# Nanobody mutants against a TetR family regulator

A small alanine, at the point where a helix gives way to a short acidic loop, marks this binding site on a TetR family transcriptional regulator from Bacillales. The binder is a 116-residue nanobody. All structures and binding outcomes here are computational estimates, and none has been measured.

Target sequence: MPKIVDHEKQKQLVAEAAWRIIRRDGLERVSVRYVAEEAGLSPGSLRHYFNSQSELLEYSMSLVSDRVKNRALQHADDSLLTGITSLTEELLPLDDERRAEMEVWFAFTAKAMSDQILKPLSQQVYREMRGMFTIMIKSLIEYEIAKPDIDPELEAKRLHAMVDGLAIHGISQPEDFTSEQMRAIVLHHLQSLLKDGINIE

Starting nanobody: QLQLVESGGGLVQAGGSLRLSCTASGSSDYMGWFRQGPGKEREFVAVIDVETGETYYVDSVKGRFTISRDNAKNTLYLQMNSLKSEDTAVYYCAASENIFINWPYWGKGTRVTVSS

Co-folded model of the target and the binder:
Amino acid sequence: MPKIVDHEKQKQLVAEAAWRIIRRDGLERVSVRYVAEEAGLSPGSLRHYFNSQSELLEYSMSLVSDRVKNRALQHADDSLLTGITSLTEELLPLDDERRAEMEVWFAFTAKAMSDQILKPLSQQVYREMRGMFTIMIKSLIEYEIAKPDIDPELEAKRLHAMVDGLAIHGISQPEDFTSEQMRAIVLHHLQSLLKDGINIE
Amino acid sequence: QLQLVESGGGLVQAGGSLRLSCTASGSSDYMGWFRQGPGKEREFVAVIDVETGETYYVDSVKGRFTISRDNAKNTLYLQMNSLKSEDTAVYYCAASENIFINWPYWGKGTRVTVSS
Repeated sequence: MPKIVDHEKQKQLVAEAAWRIIRRDGLERVSVRYVAEEAGLSPGSLRHYFNSQSELLEYSMSLVSDRVKNRALQHADDSLLTGITSLTEELLPLDDERRAEMEVWFAFTAKAMSDQILKPLSQQVYREMRGMFTIMIKSLIEYEIAKPDIDPELEAKRLHAMVDGLAIHGISQPEDFTSEQMRAIVLHHLQSLLKDGINIE
Repeated sequence: QLQLVESGGGLVQAGGSLRLSCTASGSSDYMGWFRQGPGKEREFVAVIDVETGETYYVDSVKGRFTISRDNAKNTLYLQMNSLKSEDTAVYYCAASENIFINWPYWGKGTRVTVSS
């Protein structure tokens, strides 16, 4: 059996160093040299795993995706409305950790527009996010909680766009888009999808 | 329709090991283990993406628990090592077509008790 576990463990240690730099100093400080220094490795040793900033950024985004999926699993046993609200809030910059994750996502998404290395993961992240919102809207319909004539594809796209927009504004305009206001906007939107007499808790 | 049957629970001393099994009547996109300790809400323990083999663990069990699946037998396993008293719970096997909210298929659970 190959020593894939040792190789993957070393990649994870490098990635944890990149995560510390993202949280402490911001994404623009993530480089092969700076990450190697943070991890206690030479740049040559780190290049054994990552040859470019784009590869480091790609791996950083995959870590964000894994963290979001792990938190989503914490909501697997929530009631439908509580679960939808909580999952939506996992994607907003509502605390320092989620802010760092959304900063990585935003920088990654912007760079992927012109970077062929990043484009496949960017498309995958987009599809996974849309899939989650689609499941949310379809669940409201299936459980007969949603208003009768909503279009599930359109409403999934609208929710996805609204959440991405809130994340961008929460990062770049935090004094105008506070955590309380982002939560309120989410609740207001979700409430508008529900039948009369059904209230989000 | 999908039926899940857990087995392998029991009494074990702290520091010990136990392996749980879950036999499924069919397949699903995600399968996992959840647990409910005394006076607590049910919590996620470990999940596997059946297609890719990717695994997810709650932080408190990382490095001690291993989820795995025998696809030919539709059997899910949870290897629990270095057990602690706080691992005492009823352990439930669960399955879903999405990683989501409101997982639809649950077993009846198997009790694990870790004594000091």

Numbering runs sequentially along each chain and follows no antibody scheme. The alanine is the target's A76, and the nanobody's F34 rests against it. Next door, target D77 forms a salt bridge with binder R42, while target L73 meets binder F44, Y56 and I99. Each mutant is made from the reference, the best design so far, and compared with it.

## 1. N102->D/W103->F

Q: What happens with N102->D/W103->F, in the nanobody's third binding loop, CDR3?

A: The pair is predicted to diminish binding sharply. In the reference, both residues make backbone hydrogen bonds with target A76, W103 also packs against it, and N102 hydrogen-bonds to target Y143. The mutant has no reliable pose, and the effects of the new charge and the smaller ring cannot be separated.

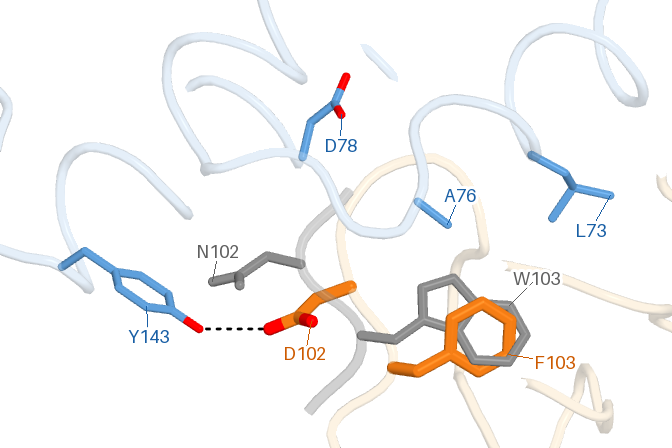
N102->D/W103->F, with old side chains in gray, new ones in orange, and target L73, A76, D78 and Y143 in blue. These views use one predicted model apiece and draw its polar contacts as dashes; some don't hold up in repeat predictions, and the text doesn't count them.

## 2. N102->V

Q: How does N102->V, which replaces an amide with a small branched hydrocarbon, fare?

A: It comes out behind in the prediction. Valine cannot make asparagine's side-chain hydrogen bond to target Y143, which may matter in this version of the loop, but the mutant's placement is too uncertain to tell.

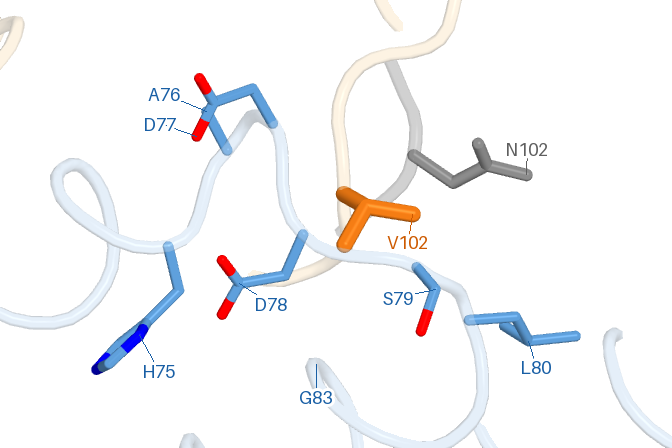
N102->V beside the target stretch from H75 to L80, and G83.

## 3. F100->H

Q: What does F100->H do, two residues earlier in CDR3?

A: The modelled interface deteriorates. F100 only grazes target A72, H75 and A76, yet with histidine no trustworthy pose emerges. A smaller, more polar ring may be a poorer match for the largely nonpolar surface nearby.

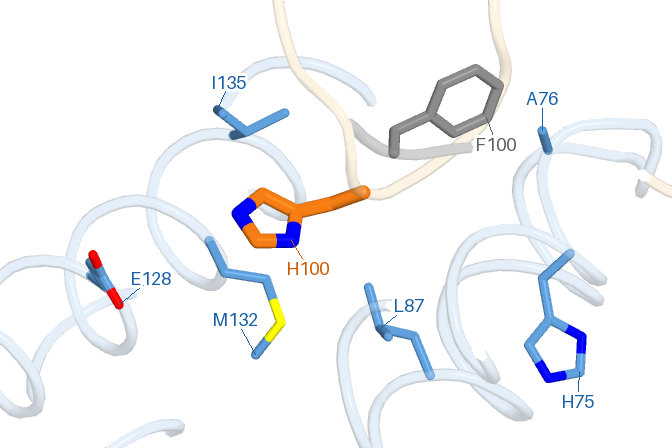
F100->H with target H75, A76, L87, E128, M132 and I135.

## 4. I101->L

Q: Does it matter where the side chain branches, as in I101->L?

A: Predicted binding is essentially unchanged, and the reference keeps I101. Isoleucine lies against target G83, I84 and L87; leucine retains I84 and L87 and trades G83 for I135 and M136. One set of hydrophobic contacts seems about as good as the other.

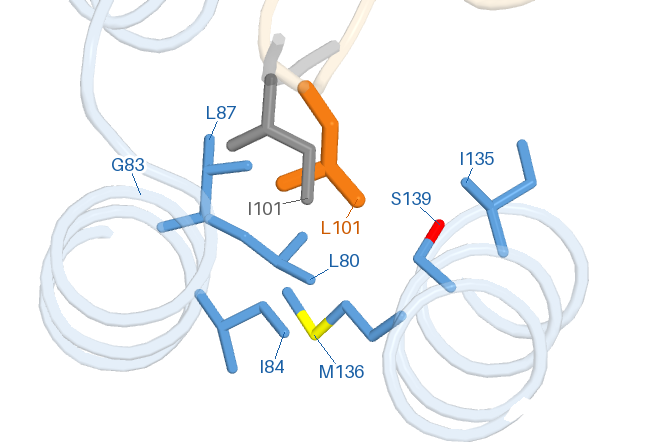
I101->L among target G83, I84, L87, I135 and M136.

## 5. W103->Q

Q: What follows when W103->Q swaps a large ring for a flexible amide?

A: The mutant falls far behind in the prediction and cannot be placed with confidence. Glutamine could in principle keep the backbone hydrogen bond to target A76, so the loss points to the tryptophan ring, which covers A76 and may hold that bond in position.

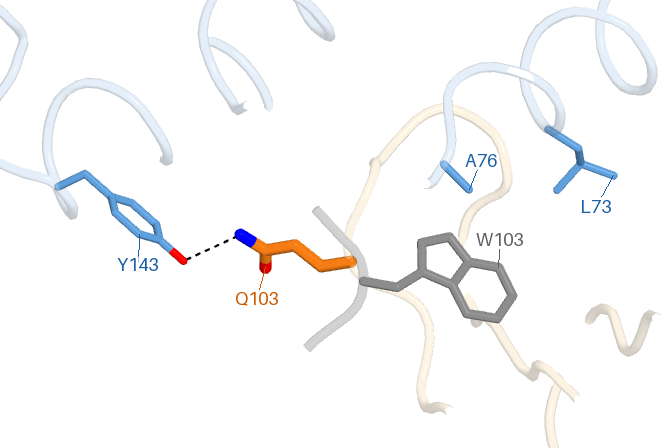
W103->Q with target L73, A76 and Y143.

## 6. N102->R

Q: How does the interface respond to the long, positive side chain of N102->R?

A: The prediction is about level, so N102 stays. Arginine gives up the backbone bond to target A76, but still hydrogen-bonds to Y143 and also lies against it. Binder I101 meanwhile exchanges target I84 for I135. The gains and losses appear to cancel.

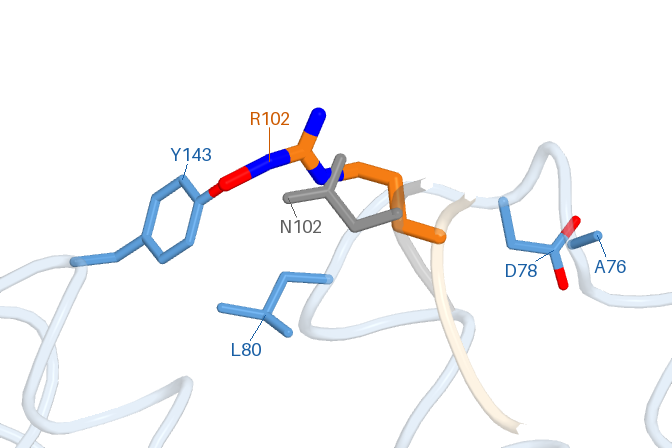
N102->R near target A76, D78, L80 and Y143.

## 7. F100->N

Q: What is the effect of F100->N?

A: It is predicted to diminish binding greatly. The light contacts of F100 with target A72, H75 and A76 hardly explain so large a drop, and there is no dependable mutant pose to inspect. Together with histidine, the result suggests that smaller polar residues suit this position poorly.

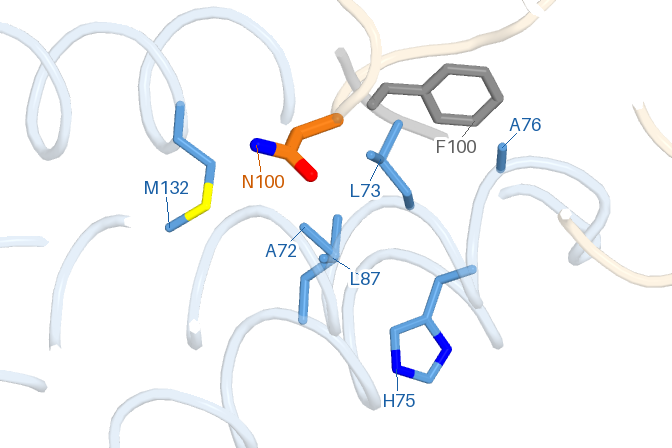
F100->N laid onto the earlier design's pose, with target A72, H75, A76, L87 and M132.

## 8. F100->Y

Q: And F100->Y, which adds a hydroxyl to the ring?

A: The modelled interface improves, and this mutant becomes the reference. Where phenylalanine skims the surface, tyrosine settles against target A72, L87 and M132. No hydrogen bond appears for the hydroxyl, so closer packing on these nonpolar helix residues is the likelier reason.

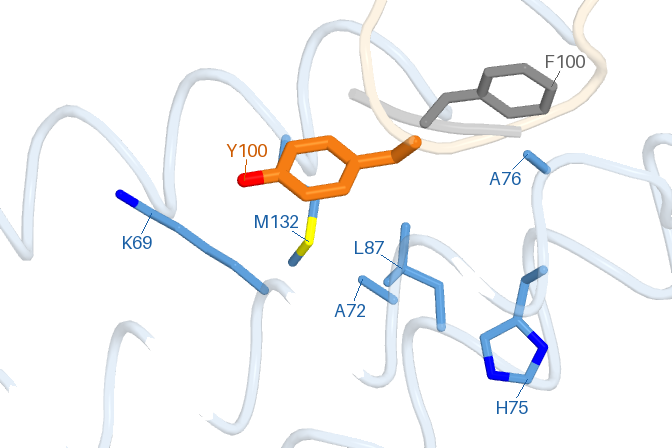
F100->Y with target K69, A72, H75, A76, L87 and M132.

## 9. Y100->M

Q: How does a flexible chain compare with the ring, in Y100->M?

A: Methionine comes out behind in the prediction. It touches the same target residues as tyrosine, A72, L87 and M132, so the contacts do not explain the difference.

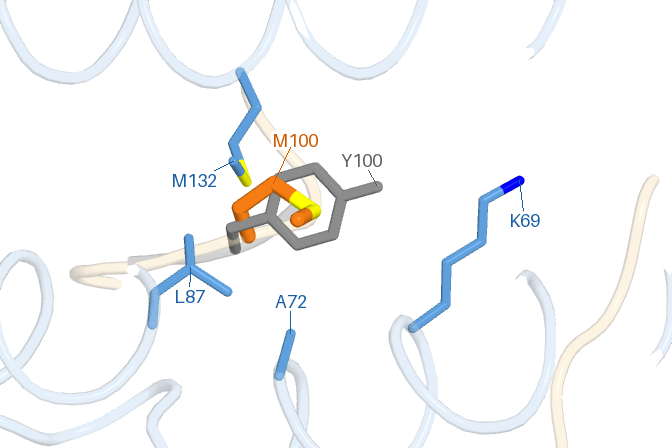
Y100->M with target K69, A72, L87 and M132.

## 10. N102->L

Q: With Y100 in place, what does N102->L bring?

A: This mutation is predicted to diminish binding. Leucine keeps asparagine's contact with target L80 and leans on Y143, but the hydrogen bonds to A76 and Y143 disappear, and binder I101 leaves target G83. The added nonpolar contact apparently does not repay those losses.

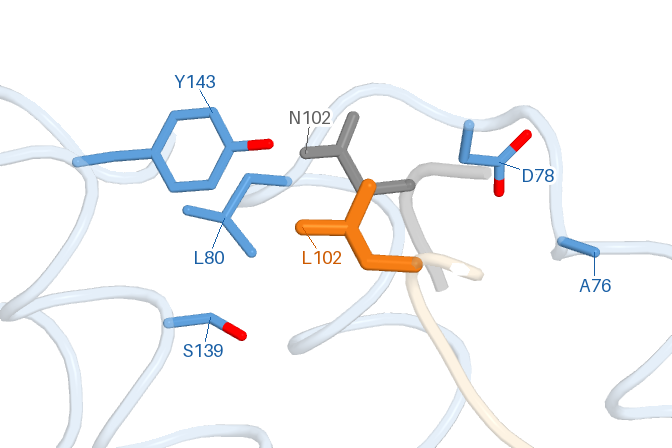
N102->L beside target A76, D78, L80, S139 and Y143.

## 11. Y100->M/I101->S

Q: What if methionine arrives with a small polar neighbor, as Y100->M/I101->S?

A: The pair is predicted to boost binding greatly, and both mutations enter the reference. M100 keeps target A72 and M132, leaves L87, and reaches K69, E128 and M129, spanning two helices. Whereas I101 packs against target G83, I84, L87 and M136, S101 only brushes the surface.

The surrounding contacts shift too. Binder N102 trades its hydrogen bonds with target A76 and Y143 for bonds to the backbone of D78 and S79, and target L73 gains binder W103 while losing Y56. Since Y100->M alone falls behind, serine makes the difference in this pairing, perhaps by freeing the loop to seat methionine better. Its effect without M100 is untested.

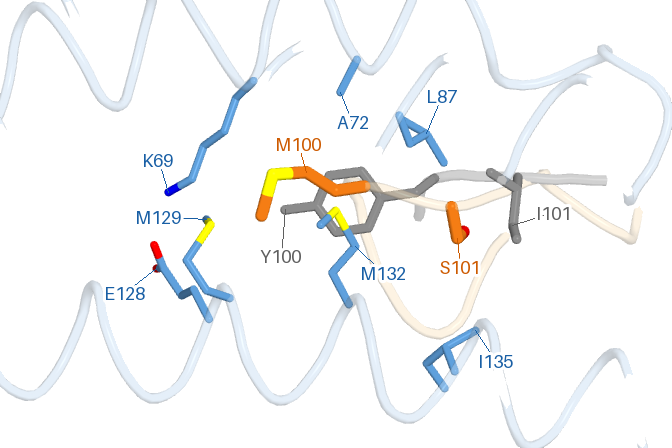
Y100->M/I101->S with target K69, A72, L87, E128, M129, M132 and I135.

## 12. N102->F

Q: How does this altered loop take N102->F?

A: The modelled interface deteriorates. Phenylalanine still meets target L80 and adds S139, but forfeits the hydrogen bonds to the D78 and S79 backbone. Its ring may be too bulky to sit comfortably beside this target loop.

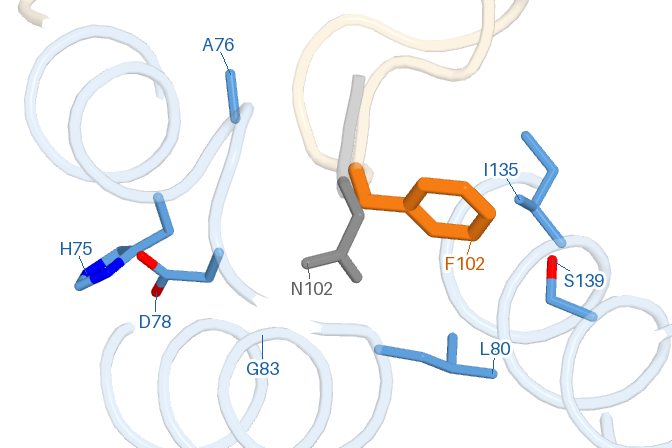
N102->F near target A76, D78, L80, G83 and S139.

## 13. W103->V

Q: What comes of W103->V, a smaller residue that is still hydrophobic?

A: It lands far behind in the prediction, with no convincing bound arrangement. The reference's W103 covers target L73 and A76 and bonds to the A76 backbone. With glutamine and valine both faring badly, the broad ring probably matters more than hydrophobicity alone.

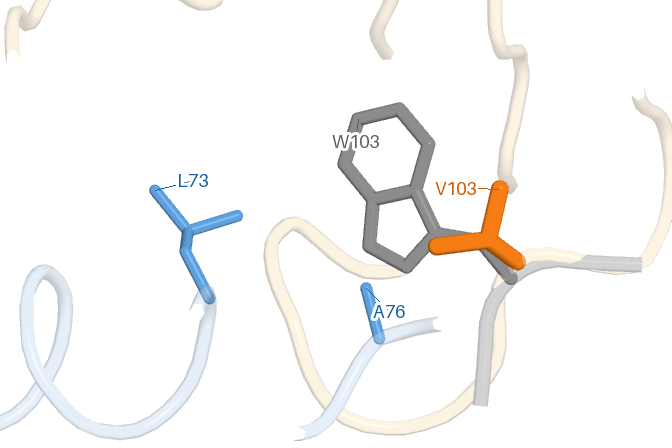
W103->V laid onto the earlier design's pose, with target L73 and A76.

## 14. V47->L/N98->W

Q: What about V47->L/N98->W, which enlarges one residue at the edge of CDR2 and another in CDR3?

A: The modelled interface deteriorates severely. In the reference, V47 contacts target L73 and N98 contacts target I135. Either larger side chain might crowd its partner, but the mutant's pose is unresolved and neither mutation is tested alone.

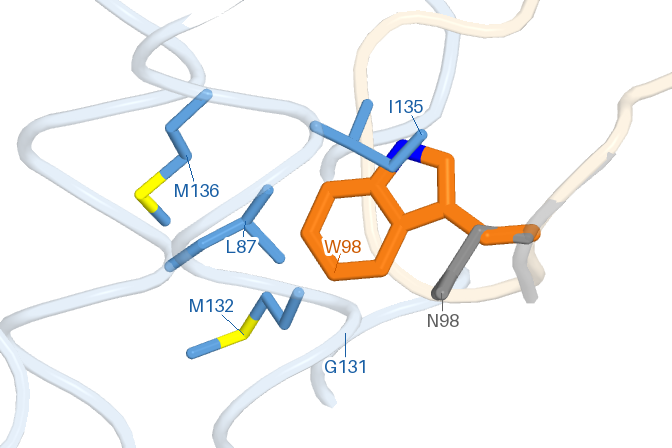
N98->W laid onto the earlier design's pose, with target L87, G131, M132, I135 and M136.

## 15. N98->D/M100->L

Q: How do two swaps of similar size, N98->D/M100->L, turn out?

A: Together they are predicted to diminish binding steeply, and no reliable complex results. Aspartate would put a charge beside the target's nonpolar I135, while branched leucine may lack methionine's reach toward E128 and M129. Either or both could be responsible.

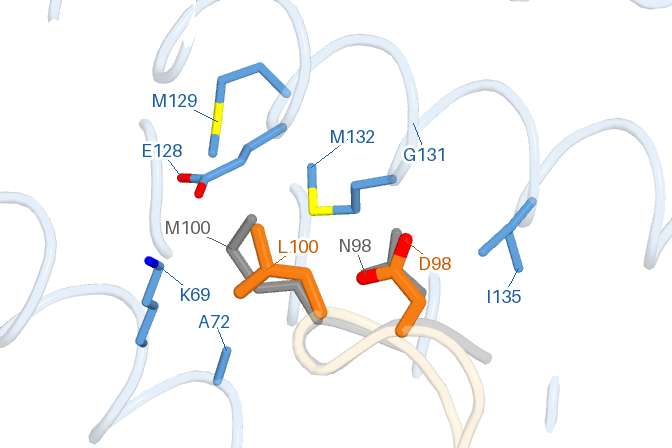
N98->D/M100->L with target K69, A72, E128, M129, M132 and I135.

## 16. N102->V

Q: What does N102->V do next to M100 and S101?

A: It comes out ahead in the prediction and joins the reference. Valine gives up asparagine's hydrogen bonds to target D78 and S79 and its contact with L80, and nestles against G83. Glycine leaves a hollow on a helix surface that a compact nonpolar group may fill well. The same mutation falls behind in mutant 2, so its value depends on the residues at 100 and 101.

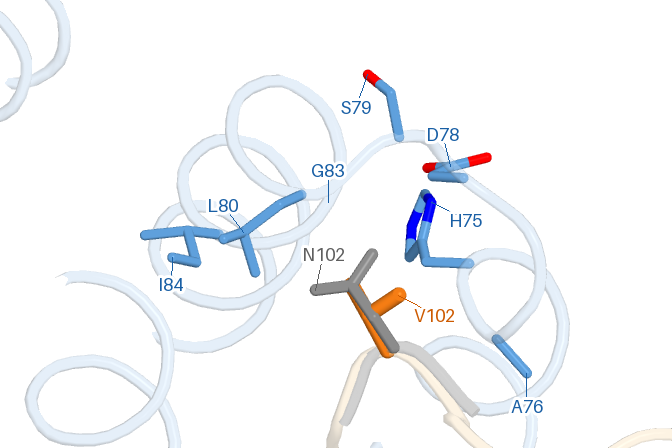
N102->V with target A76, D78, S79, L80, G83 and I84.

## 17. E54->Y/S101->F

Q: What results from E54->Y/S101->F, which puts aromatic rings in CDR2 and CDR3?

A: The modelled interface deteriorates, and the nanobody adopts a different pose. Y54 removes a negative charge close to target D66 and packs against D66, K69 and N70. F101 presses on target L73, H75 and A76, where serine makes little contact with anything. These changes look helpful individually, so the cost may lie in the altered pose, which cannot be assigned to either mutation.

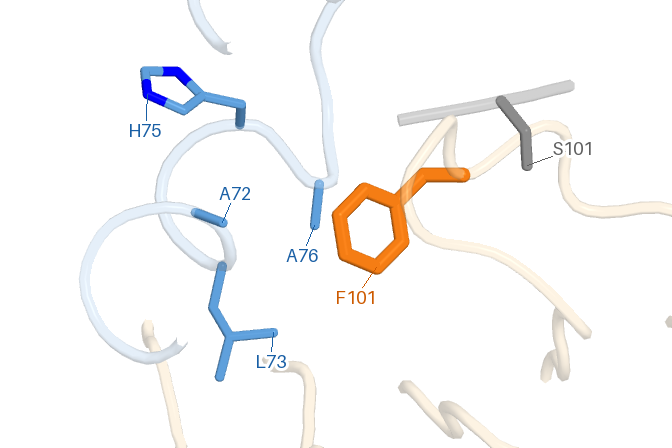
S101->F, with the old binder laid onto the new pose, beside target A72, L73, H75 and A76.

## 18. V102->K

Q: Where does V102->K, with its long charged chain, stand?

A: It comes out far behind in the prediction. Lysine loses valine's fit against target G83 and only skims A76, D78, L87 and Y143, forming no salt bridge with D78. Arginine is tolerated here in the starting loop, so lost packing in this setting is a likelier cause than positive charge as such.

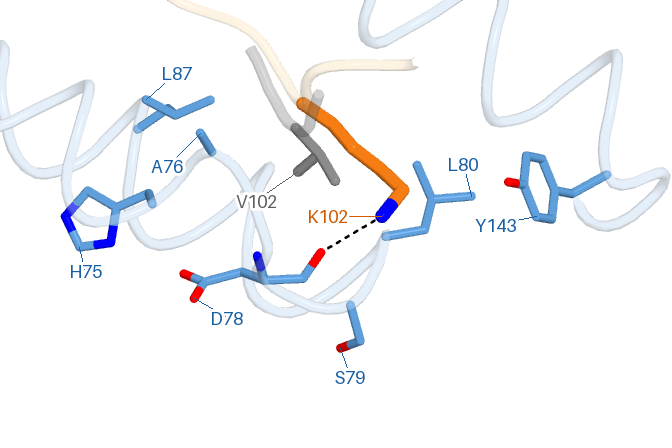
V102->K near target A76, D78, L80, L87 and Y143.

## What this target wants from a binder

The best design is mutant 16, which carries F100->M/I101->S/N102->V relative to the start. It comes out far ahead of the starting nanobody in the prediction, and its interface is modelled with confidence.

Final nanobody: QLQLVESGGGLVQAGGSLRLSCTASGSSDYMGWFRQGPGKEREFVAVIDVETGETYYVDSVKGRFTISRDNAKNTLYLQMNSLKSEDTAVYYCAASENIMSVWPYWGKGTRVTVSS

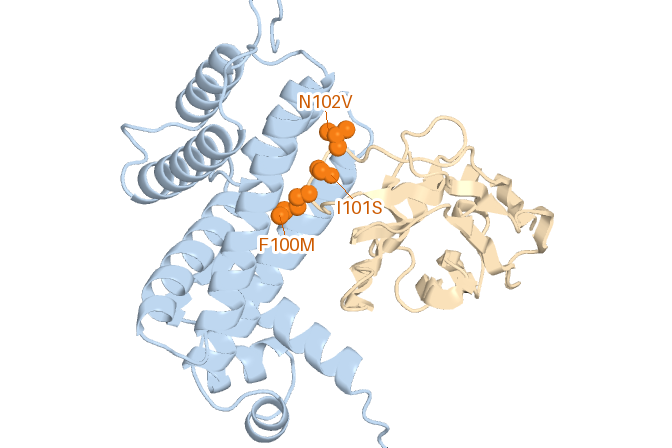
The whole final complex, with the target in pale blue, the binder in pale orange, and side chains that differ from the start as orange spheres.

The predictions favor a binder that wraps target L73 and A76 in nonpolar side chains. Binder F44, V47 and I99 meet L73, F34 and W106 meet A76, and W103 covers both while bonding to the A76 backbone. Every mutant that replaces W103 falls far behind. Binder R42 adds a salt bridge to target D77, though no mutant tests it.

In CDR3, the favored combination is methionine at 100 reaching between the target helices, a small serine at 101, and a compact valine at 102 against target G83. These choices depend on one another: with isoleucine at 101, tyrosine is preferred at 100, and in the starting loop asparagine beats valine at 102.

The predictions disfavor smaller polar residues at 100 and, once M100 and S101 are present, bulky or long ones at 102. Binder V47, E54 and N98 change only in pairs that fall behind, so their individual preferences remain open.